Biochemist: A helical tyrosine, ringed by nanobody side chains, marks this site on the protein component of bacterial ribonuclease P.

The target sequence is: MSPLSWPRSRRLLASSRFTACYEQGRKFYTRHFVLFVLSRVDAGEGLRLGLTVSRKVGRAVRRNRIRRVLREFFRLHQEDIDRPFDIVVVPKRNLDPKTVDLALVEQEFPPVLSRVLREAPAAAHHERP

The starting nanobody is: EVQLVESGGGLVQAGGSLRLSCAASGFDPYLSFTGWYRQAPGKQRVVVASILEDGNTDYSNSVKGRFTISRDNAKNTVYLQMNSLKPEDTAVYYCAKFVLTDSGDDFSYYRYWGQGTQVTVSS

Predicted starting complex, target first:
């Protein structure tokens, strides 16, 4: 396999895709995060990740660090969840932003991603726009 | 209670400029997105520009390079700077805000619309 890259095709960029995840996606919760998961039925390969960190979490530098940690987790684990999902990750209000590091995310995300893999495909296998 | 007020519309000659404003009041959501939409006579409402919580922007192809969306967080206001206006840009322009709330154990999604502001571009 190739190196653990995170190309632009892995990033959820269009605002319409974020709103689709919020409106149509299923919610999965960890202790400090919510994941909005929307399965794609079209050709597009693999996971696309959007990260939405509220300005109420802190200053831009801190928010960007949180985004980096989350992106790094998904980059390292992309083969474990390489399904055609659009996922938006949102930190919950109860997250202390100072505690966010890869160890925290490594503790919280694998169990919820196992649930996503078991539950999301059955709900979304149907058609494309 | 969230209210959105658009302003800045009017009549302008082709090639001219207008700046639309969308001011929100009663508004303190956990996350929000703002979009500008427009509806020409007899047509469906379509997206023109949007700005996400993180500040990333997105534009329709018909306005890219001519319109700029921006925001002033201190004033809770989003702007649409419209340059090089064409008669095809004639429409009612609507501000929409998309809101995620965090009420503890649940995230709720809401969409709010302004009442619209008319933009008319004469040749």
């Amino acid at each position: 396999m190739s190196p653990l890259s995170w190309p632009r095709s892995r990033r959820l960029l269009a605002s319409s895709r974020f709103t689709a995840c919020y409106e149509q996606g299923r919610k999965f919760y960890t202790r400090h995060f919510v994941l909005f998961v929307l399965s794609r039925v079209d050709a597009g390969e693999g996971l696309r990740l959007g990260l939405t960190v509220s300005r109420k979490v802190g200053r831009a530098v801190r928010r960007n660090r949180i985004r980096r940690v989350l992106r790094e987790f998904f980059r390292l684990h992309q083969e474990d969840i390489d399904r055609p999902f659009d996922i938006v990750v949102v930190p919950k209000r109860n997250l202390d932003p100072k505690t966010v590091d890869l160890a925290l995310v490594e503790q919280e995300f694998p169990p919820v991603l196992s649930r996503v893999l078991r539950e999301a495909p059955a709900a979304a296998h149907h058609e494309r726009p | 209670e969230v209210q959105l007020v658009e302003s800045g519309g009017g009549l302008v000659q082709a090639g001219g400029s207008l700046r639309l404003s969308c001011a929100a009041s009663g508004f303190d959501p956990y996350l929000s997105f703002t979009g500008w939409y427009r509806q020409a006579p007899g047509k469906q409402r379509v997206v023109v520009a949007s700005i996400l919580e993180d500040g990333n922007t997105d534009y329709s192809n018909s306005v890219k390079g001519r319109f700029t969306i921006s925001r002033d967080n201190a004033k809770n206001t989003v702007y649409l700077q419209m340059n090089s206006l064409k008669p095809e840009d004639t429409a009612v322009y609507y501000c929409a805000k998309f809101v995620l709330t965090d009420s503890g154990d649940d995230f709720s999604y809401y969409r709010y619309w302004g009442q619209g502001t008319q933009v008319t571009v004469s040749s």

How should I read the comparisons?

Structural biologist: Every structure and outcome here is computed, and none has been checked by experiment. Each step makes substitutions in the parent, the best design so far. Numbering runs sequentially along each chain rather than following an antibody scheme.

Biochemist: What does D54P do in CDR2?

Structural biologist: Binder Asp54 only grazes target Arg67. With proline, predicted binding is about the same, so the parent stays. Proline rests against Arg67 and binder Asp58 meets target Ala14, but binder Glu53 loses its hydrogen bond to the target's Arg55 backbone. These changes may cancel.

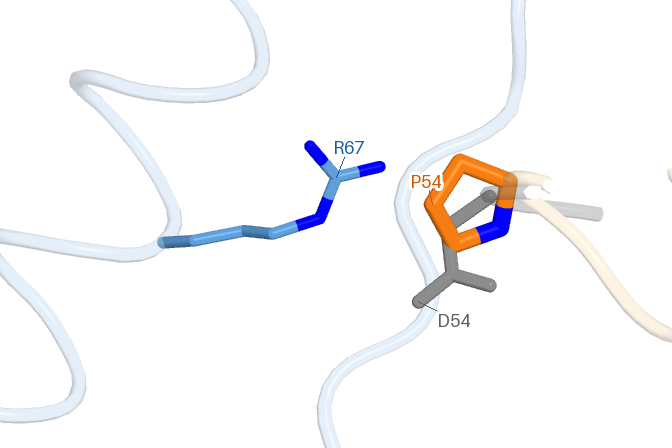
D54P beside target Arg67, with the old side chain gray, the new one orange and target residues blue. Each close-up shows one of several predicted models, with close polar atoms joined by dashes; the text counts only contacts that most of the models share.

Biochemist: And Y30V, E53L and Y109H together?

Structural biologist: Tyr30 in CDR1 lies against target Ser54, Lys56 and Arg93 and hydrogen-bonds to the Pro91 backbone. Glu53 in CDR2 forms a salt bridge with target Arg55, and Tyr109 in CDR3 contacts target Tyr22 and Glu23. The combination is computed to be strongly unfavorable and is dropped. The model cannot place this nanobody reliably, so there are no new contacts to interpret, and no single substitution can be blamed.

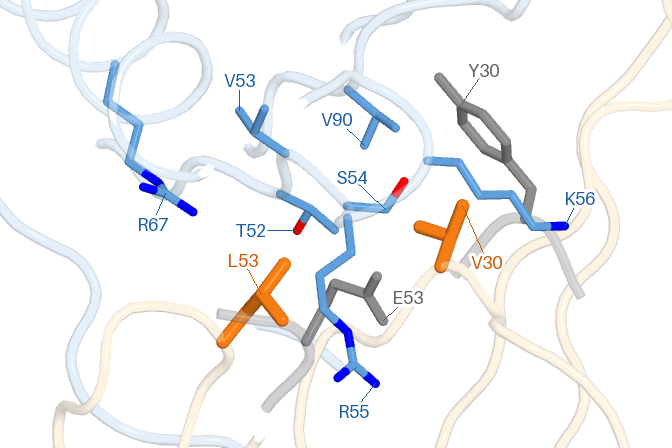
Y30V and E53L near target Ser54, Arg55, Lys56 and Val90.

Biochemist: What about L52R?

Structural biologist: Leu52 in CDR2 sits against Ser15 and Phe18 on a target helix. Arginine is predicted to improve binding and is carried forward. It keeps both contacts and adds hydrogen bonds to Ser15 and the target's Leu13 backbone, while binder Asp58 also gains a bond to Ser15. Arginine's long stem probably stands in for leucine while its tip reaches polar partners.

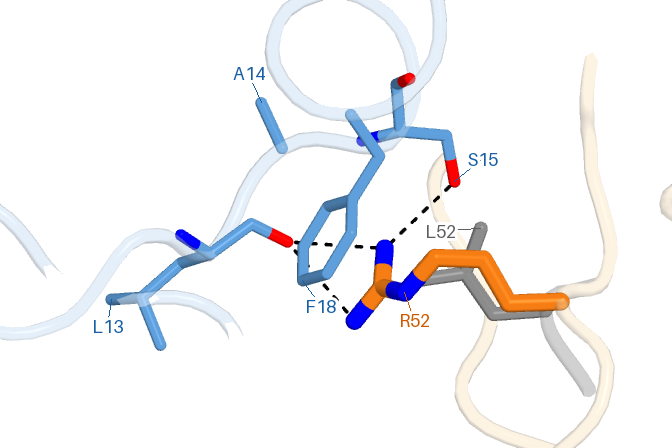
L52R with target Leu13, Ala14, Ser15 and Phe18.

Biochemist: How does D58G compare with that parent?

Structural biologist: Asp58 in CDR2 touches target Ala14 and hydrogen-bonds to both the backbone and side chain of Ser15. The modelled interface deteriorates, so aspartate stays. Glycine makes no lasting target contact, and the missing bonds are the likely cost.

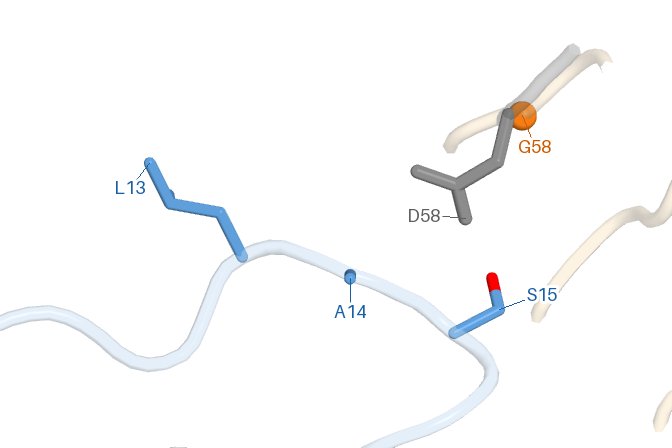
D58G with target Leu13, Ala14 and Ser15.

Biochemist: Back at position 54, what happens with D54Y?

Structural biologist: The parent's aspartate just brushes target Arg67. Tyrosine is predicted to impair binding and is not kept. It contacts target Val53 and Arg67 and bonds to the Val53 backbone, but binder Glu53 loses contact with target Ser54, and binder Asp105 loses a salt bridge to target Lys92. Accommodating the ring may disturb more than it adds.

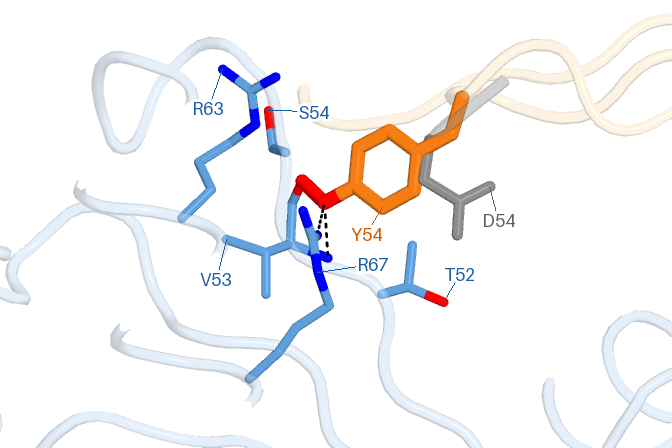
D54Y near target Val53, Ser54, Arg63 and Arg67.

Biochemist: And D58I?

Structural biologist: This again replaces the aspartate bonded to target Ser15. It is computed to be unfavorable, leaving the parent in place. Isoleucine only skims target Leu13 and Ser15. Binder Arg52 also loses its bond to Ser15, and binder Asp105 its bridge to target Lys92. Hydrophobic bulk seems a poor substitute for hydrogen bonding here.

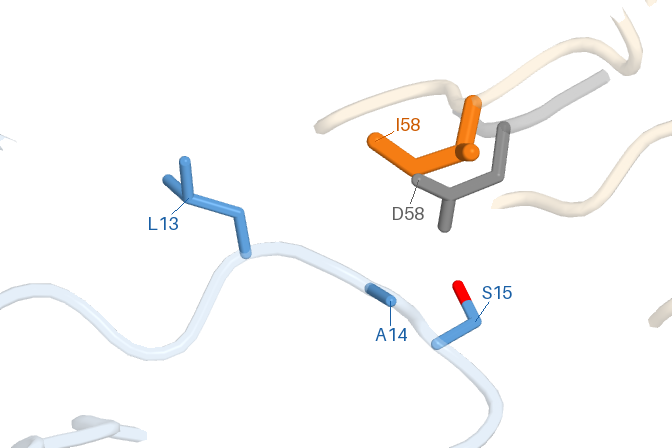
D58I beside target Leu13, Ala14 and Ser15.

Biochemist: What comes of combining D58F, D102E and Y109E?

Structural biologist: Asp58 bonds to target Ser15, while in CDR3, Asp102 bonds to the target's Arg93 backbone and Tyr109 leans on target Tyr22 and Glu23. The modelled interface holds roughly level, and the parent is retained. Glu102 gains a salt bridge to Arg93, but Phe58 and Glu109 hardly reach the target. Elsewhere in the binder, Phe33 and Phe98 gain contacts while Arg52 and Phe107 lose some. Gains may offset losses, though this step cannot separate them.

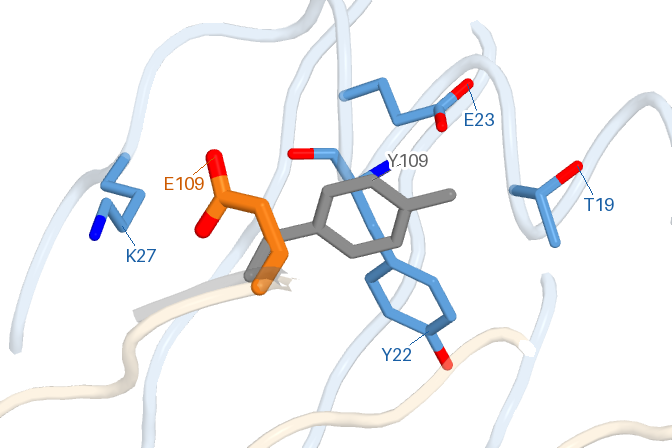
Y109E with target Thr19, Tyr22, Glu23 and Lys27.

Biochemist: What about D102Q alone?

Structural biologist: Asp102 has that hydrogen bond to the target's Arg93 backbone. The glutamine variant is more likely to bind, by the model, and becomes the parent. It keeps the bond and lies along target Lys92 and Arg93, while binder Phe107 gains contact with target Phe36. The extra length probably fits this loop better.

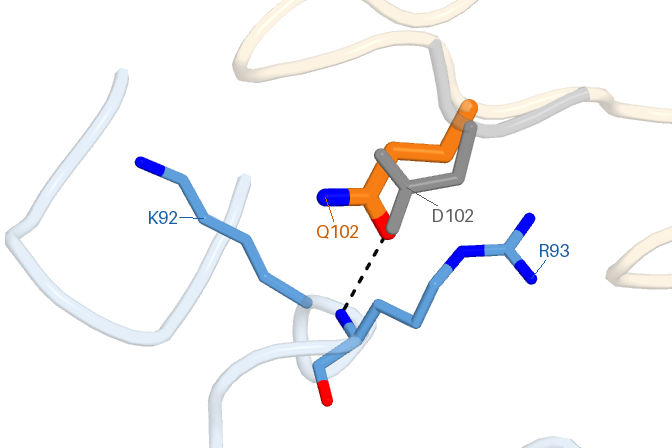
D102Q beside target Lys92 and Arg93.

Biochemist: How does Y30L fare?

Structural biologist: Tyr30 nestles among target Ser54, Lys56, Pro91 and Arg93, bonding to the Pro91 backbone. The modelled interface deteriorates sharply, so tyrosine stays. Leucine keeps a main-chain bond to Ser54 and contact with Arg93 but loses the rest, and binder Glu53 loses contact with target Thr52. The ring and hydroxyl apparently span two target loops in a way leucine cannot.

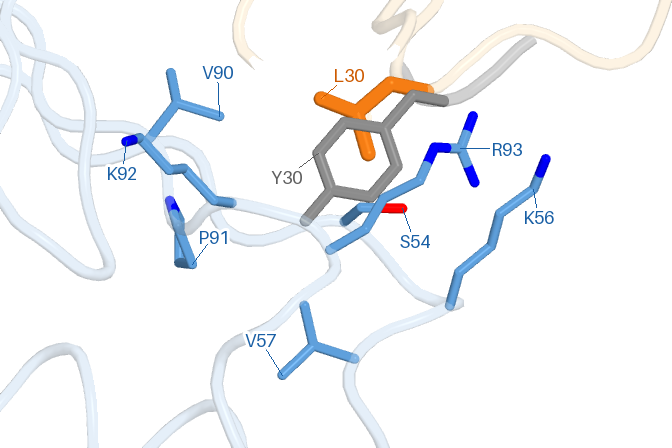
Y30L among target Ser54, Lys56, Pro91 and Arg93.

Biochemist: And next door, L31I?

Structural biologist: Leu31 in CDR1 rests against target Thr52, Ser54 and Val90. The substitution is computed to be favorable and joins the parent. Isoleucine touches the same residues, so the contacts don't explain the gain. Its branching may simply fit better.

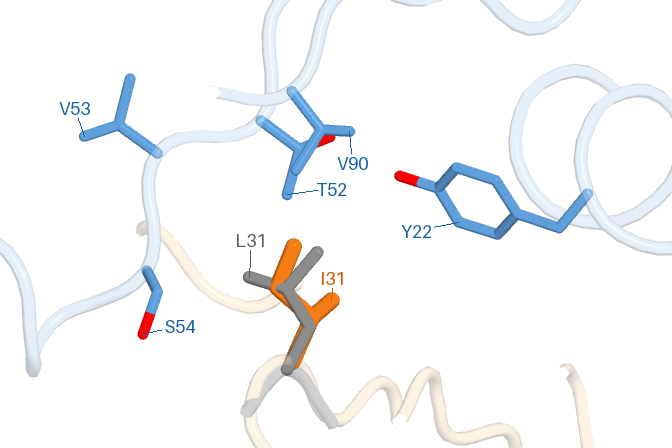
L31I with target Tyr22, Thr52, Ser54 and Val90.

Biochemist: What does D106S do?

Structural biologist: Asp106 in CDR3 hydrogen-bonds to Tyr29 on a target strand. Predicted binding hardly moves, and the parent keeps aspartate. Serine makes only glancing contact with Tyr29, suggesting that the bond contributes little.

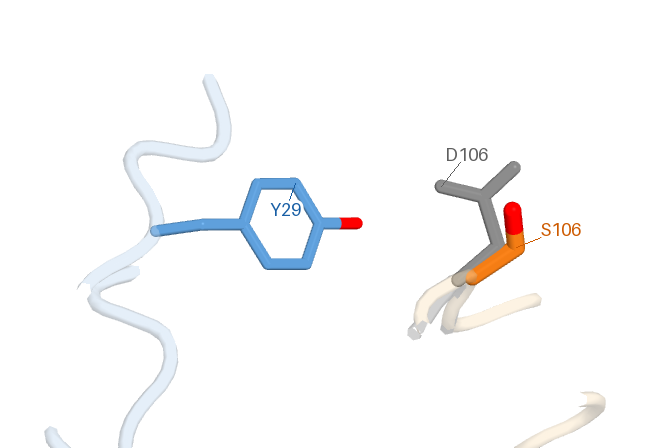
D106S beside target Tyr29.

Biochemist: And R52S?

Structural biologist: Arg52 bonds to target Leu13 and Ser15 and lies against Phe18. With serine, the nanobody is less likely to bind, by the model, so arginine remains. Serine has no persistent target contact, and binder Asp58 loses its bond to the Ser15 backbone. Binder Asp54 gains a salt bridge to target Arg67, apparently too little to make up for the lost reach.

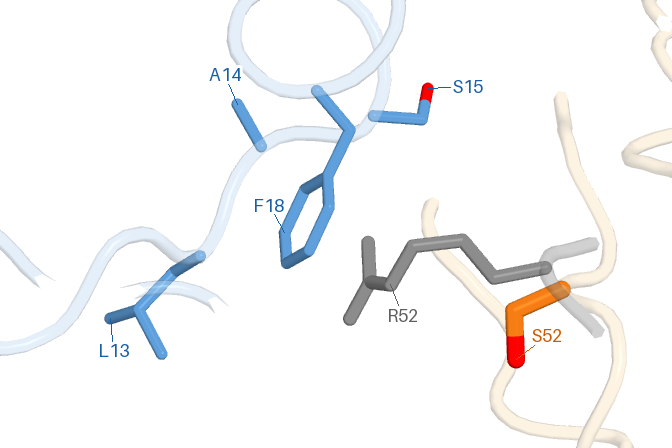
R52S with target Leu13, Ala14, Ser15 and Phe18.

Biochemist: How about P29D, D58F and Q102N in one step?

Structural biologist: Pro29 in CDR1 grazes target Lys56, Asp58 bonds to target Ser15, and Gln102 lies along target Lys92 and Arg93. Together the substitutions are predicted to impair binding severely and are discarded. Asp29 makes only faint contact, Phe58 has no stable partner, and Asn102 holds Arg93 but not Lys92. Binder Asp28 also loses its salt bridge to Lys56. Any of these could contribute.

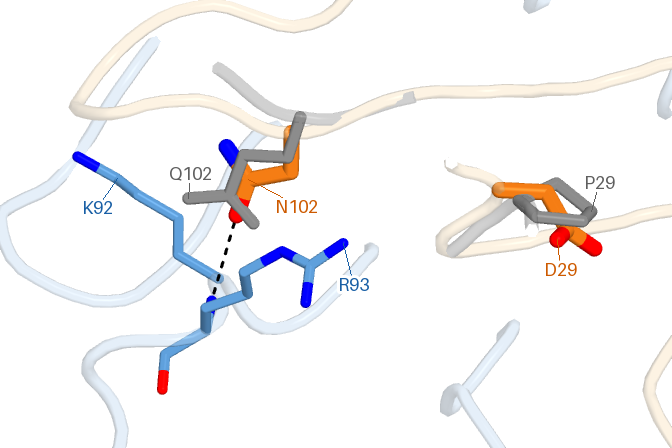
Q102N and P29D with target Lys92 and Arg93.

Biochemist: What happens with E53M?

Structural biologist: Glu53 contacts target Thr52 and Ser54 and holds Arg55 through both a salt bridge and a backbone hydrogen bond. Methionine is computed to be highly unfavorable, and glutamate stays. Only the Ser54 contact survives, and binder framework residue Asn73 loses its bond to Arg55. The negative charge probably matters, especially as binder Arg71 puts another positive charge near Arg55.

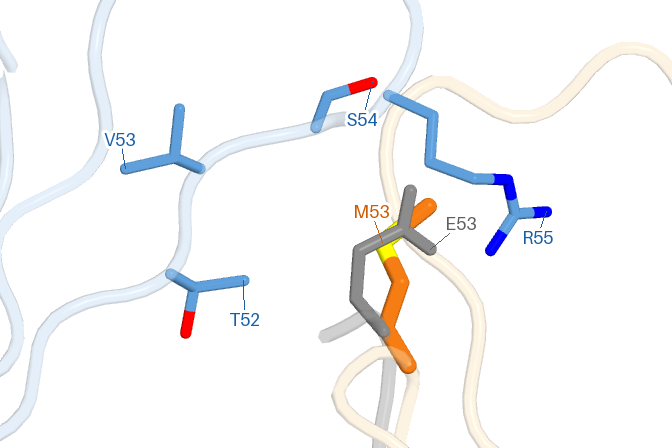
E53M beside target Thr52, Val53, Ser54 and Arg55.

Biochemist: And F33I, Q102E and R111K together?

Structural biologist: Phe33 in CDR1 covers target Ser15, Phe18, Thr19 and Tyr22. In CDR3, Gln102 contacts target Lys92 and Arg93, and Arg111 pairs with target Glu23. The modelled interface improves, and all three are carried forward. Ile33 touches the helix only lightly, Glu102 forms a salt bridge with Arg93, and Lys111 keeps the Glu23 pairing. Binder Tyr30 gains a bond to the Arg93 backbone and binder Ile31 reaches Tyr22, although binder Ser50, Asp105 and Phe107 lose contacts. The new charge pair may help, but no substitution is isolated here.

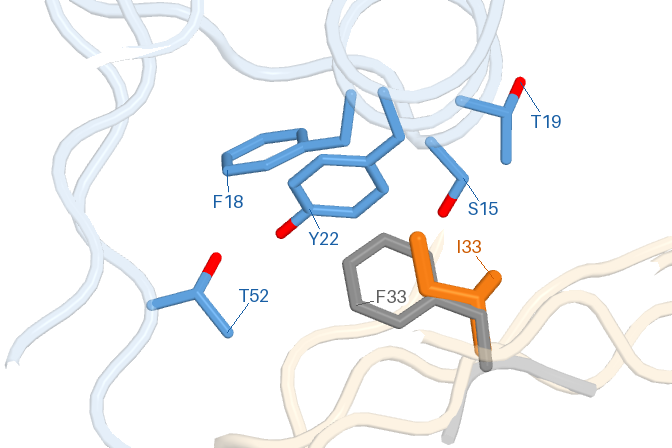
F33I with target Ser15, Phe18, Thr19 and Tyr22.

Biochemist: What does Y109F change?

Structural biologist: Tyr109 leans on target Tyr22 and Glu23. Removing its hydroxyl is computed to be about neutral, so the parent stands. Phenylalanine keeps both contacts and adds target Thr19. Binder Ile33 and Asp58 gain contacts too, while binder Phe107 loses target Val90. The hydroxyl appears dispensable.

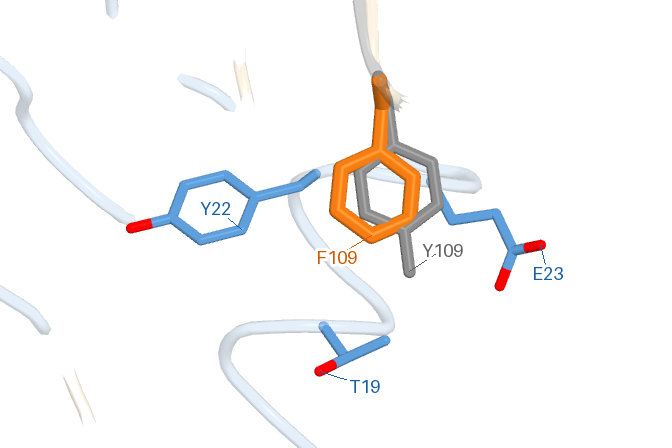
Y109F beside target Thr19, Tyr22 and Glu23.

Biochemist: Which design comes out best overall?

Structural biologist: The one carrying L31I, F33I, L52R, D102E and R111K. It is predicted to bind far better than the start, and its interface is modelled with confidence.

Its sequence is: EVQLVESGGGLVQAGGSLRLSCAASGFDPYISITGWYRQAPGKQRVVVASIREDGNTDYSNSVKGRFTISRDNAKNTVYLQMNSLKPEDTAVYYCAKFVLTESGDDFSYYKYWGQGTQVTVSS

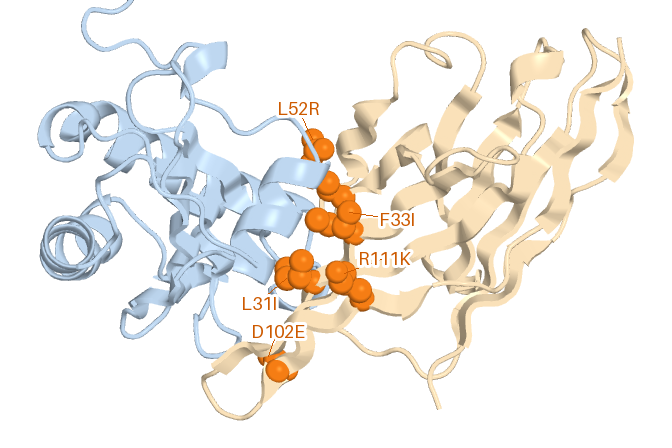
The final complex, with the target pale blue, the binder pale orange and side chains that differ from the start as orange spheres.

Biochemist: So what does this target want from a binder?

Structural biologist: The predictions most clearly favor tyrosine at binder position 30, spanning the target loops around Ser54 and Pro91, and glutamate at 53, paired with target Arg55. Around target Ser15, they favor hydrogen bonding from a long arginine at 52 and aspartate at 58. Isoleucine is preferred to leucine at 31. At 102, glutamine beats aspartate beside target Arg93, and glutamate also fits, though it appears only in combinations.

In the best model, binder Asp28 and Lys111 pair with target Lys56 and Glu23, while binder Phe98, Leu100 and Phe107 supply hydrophobic contact, but their individual worth is untested. Proline at 54, serine at 106 and phenylalanine at 109 are tolerated without predicted benefit.

The predictions argue against aliphatic replacements for binder Tyr30, hydrophobic ones for Glu53, a short side chain at 52, glycine or isoleucine at 58, and a bulky tyrosine at 54, whose new contacts come at the expense of existing ones.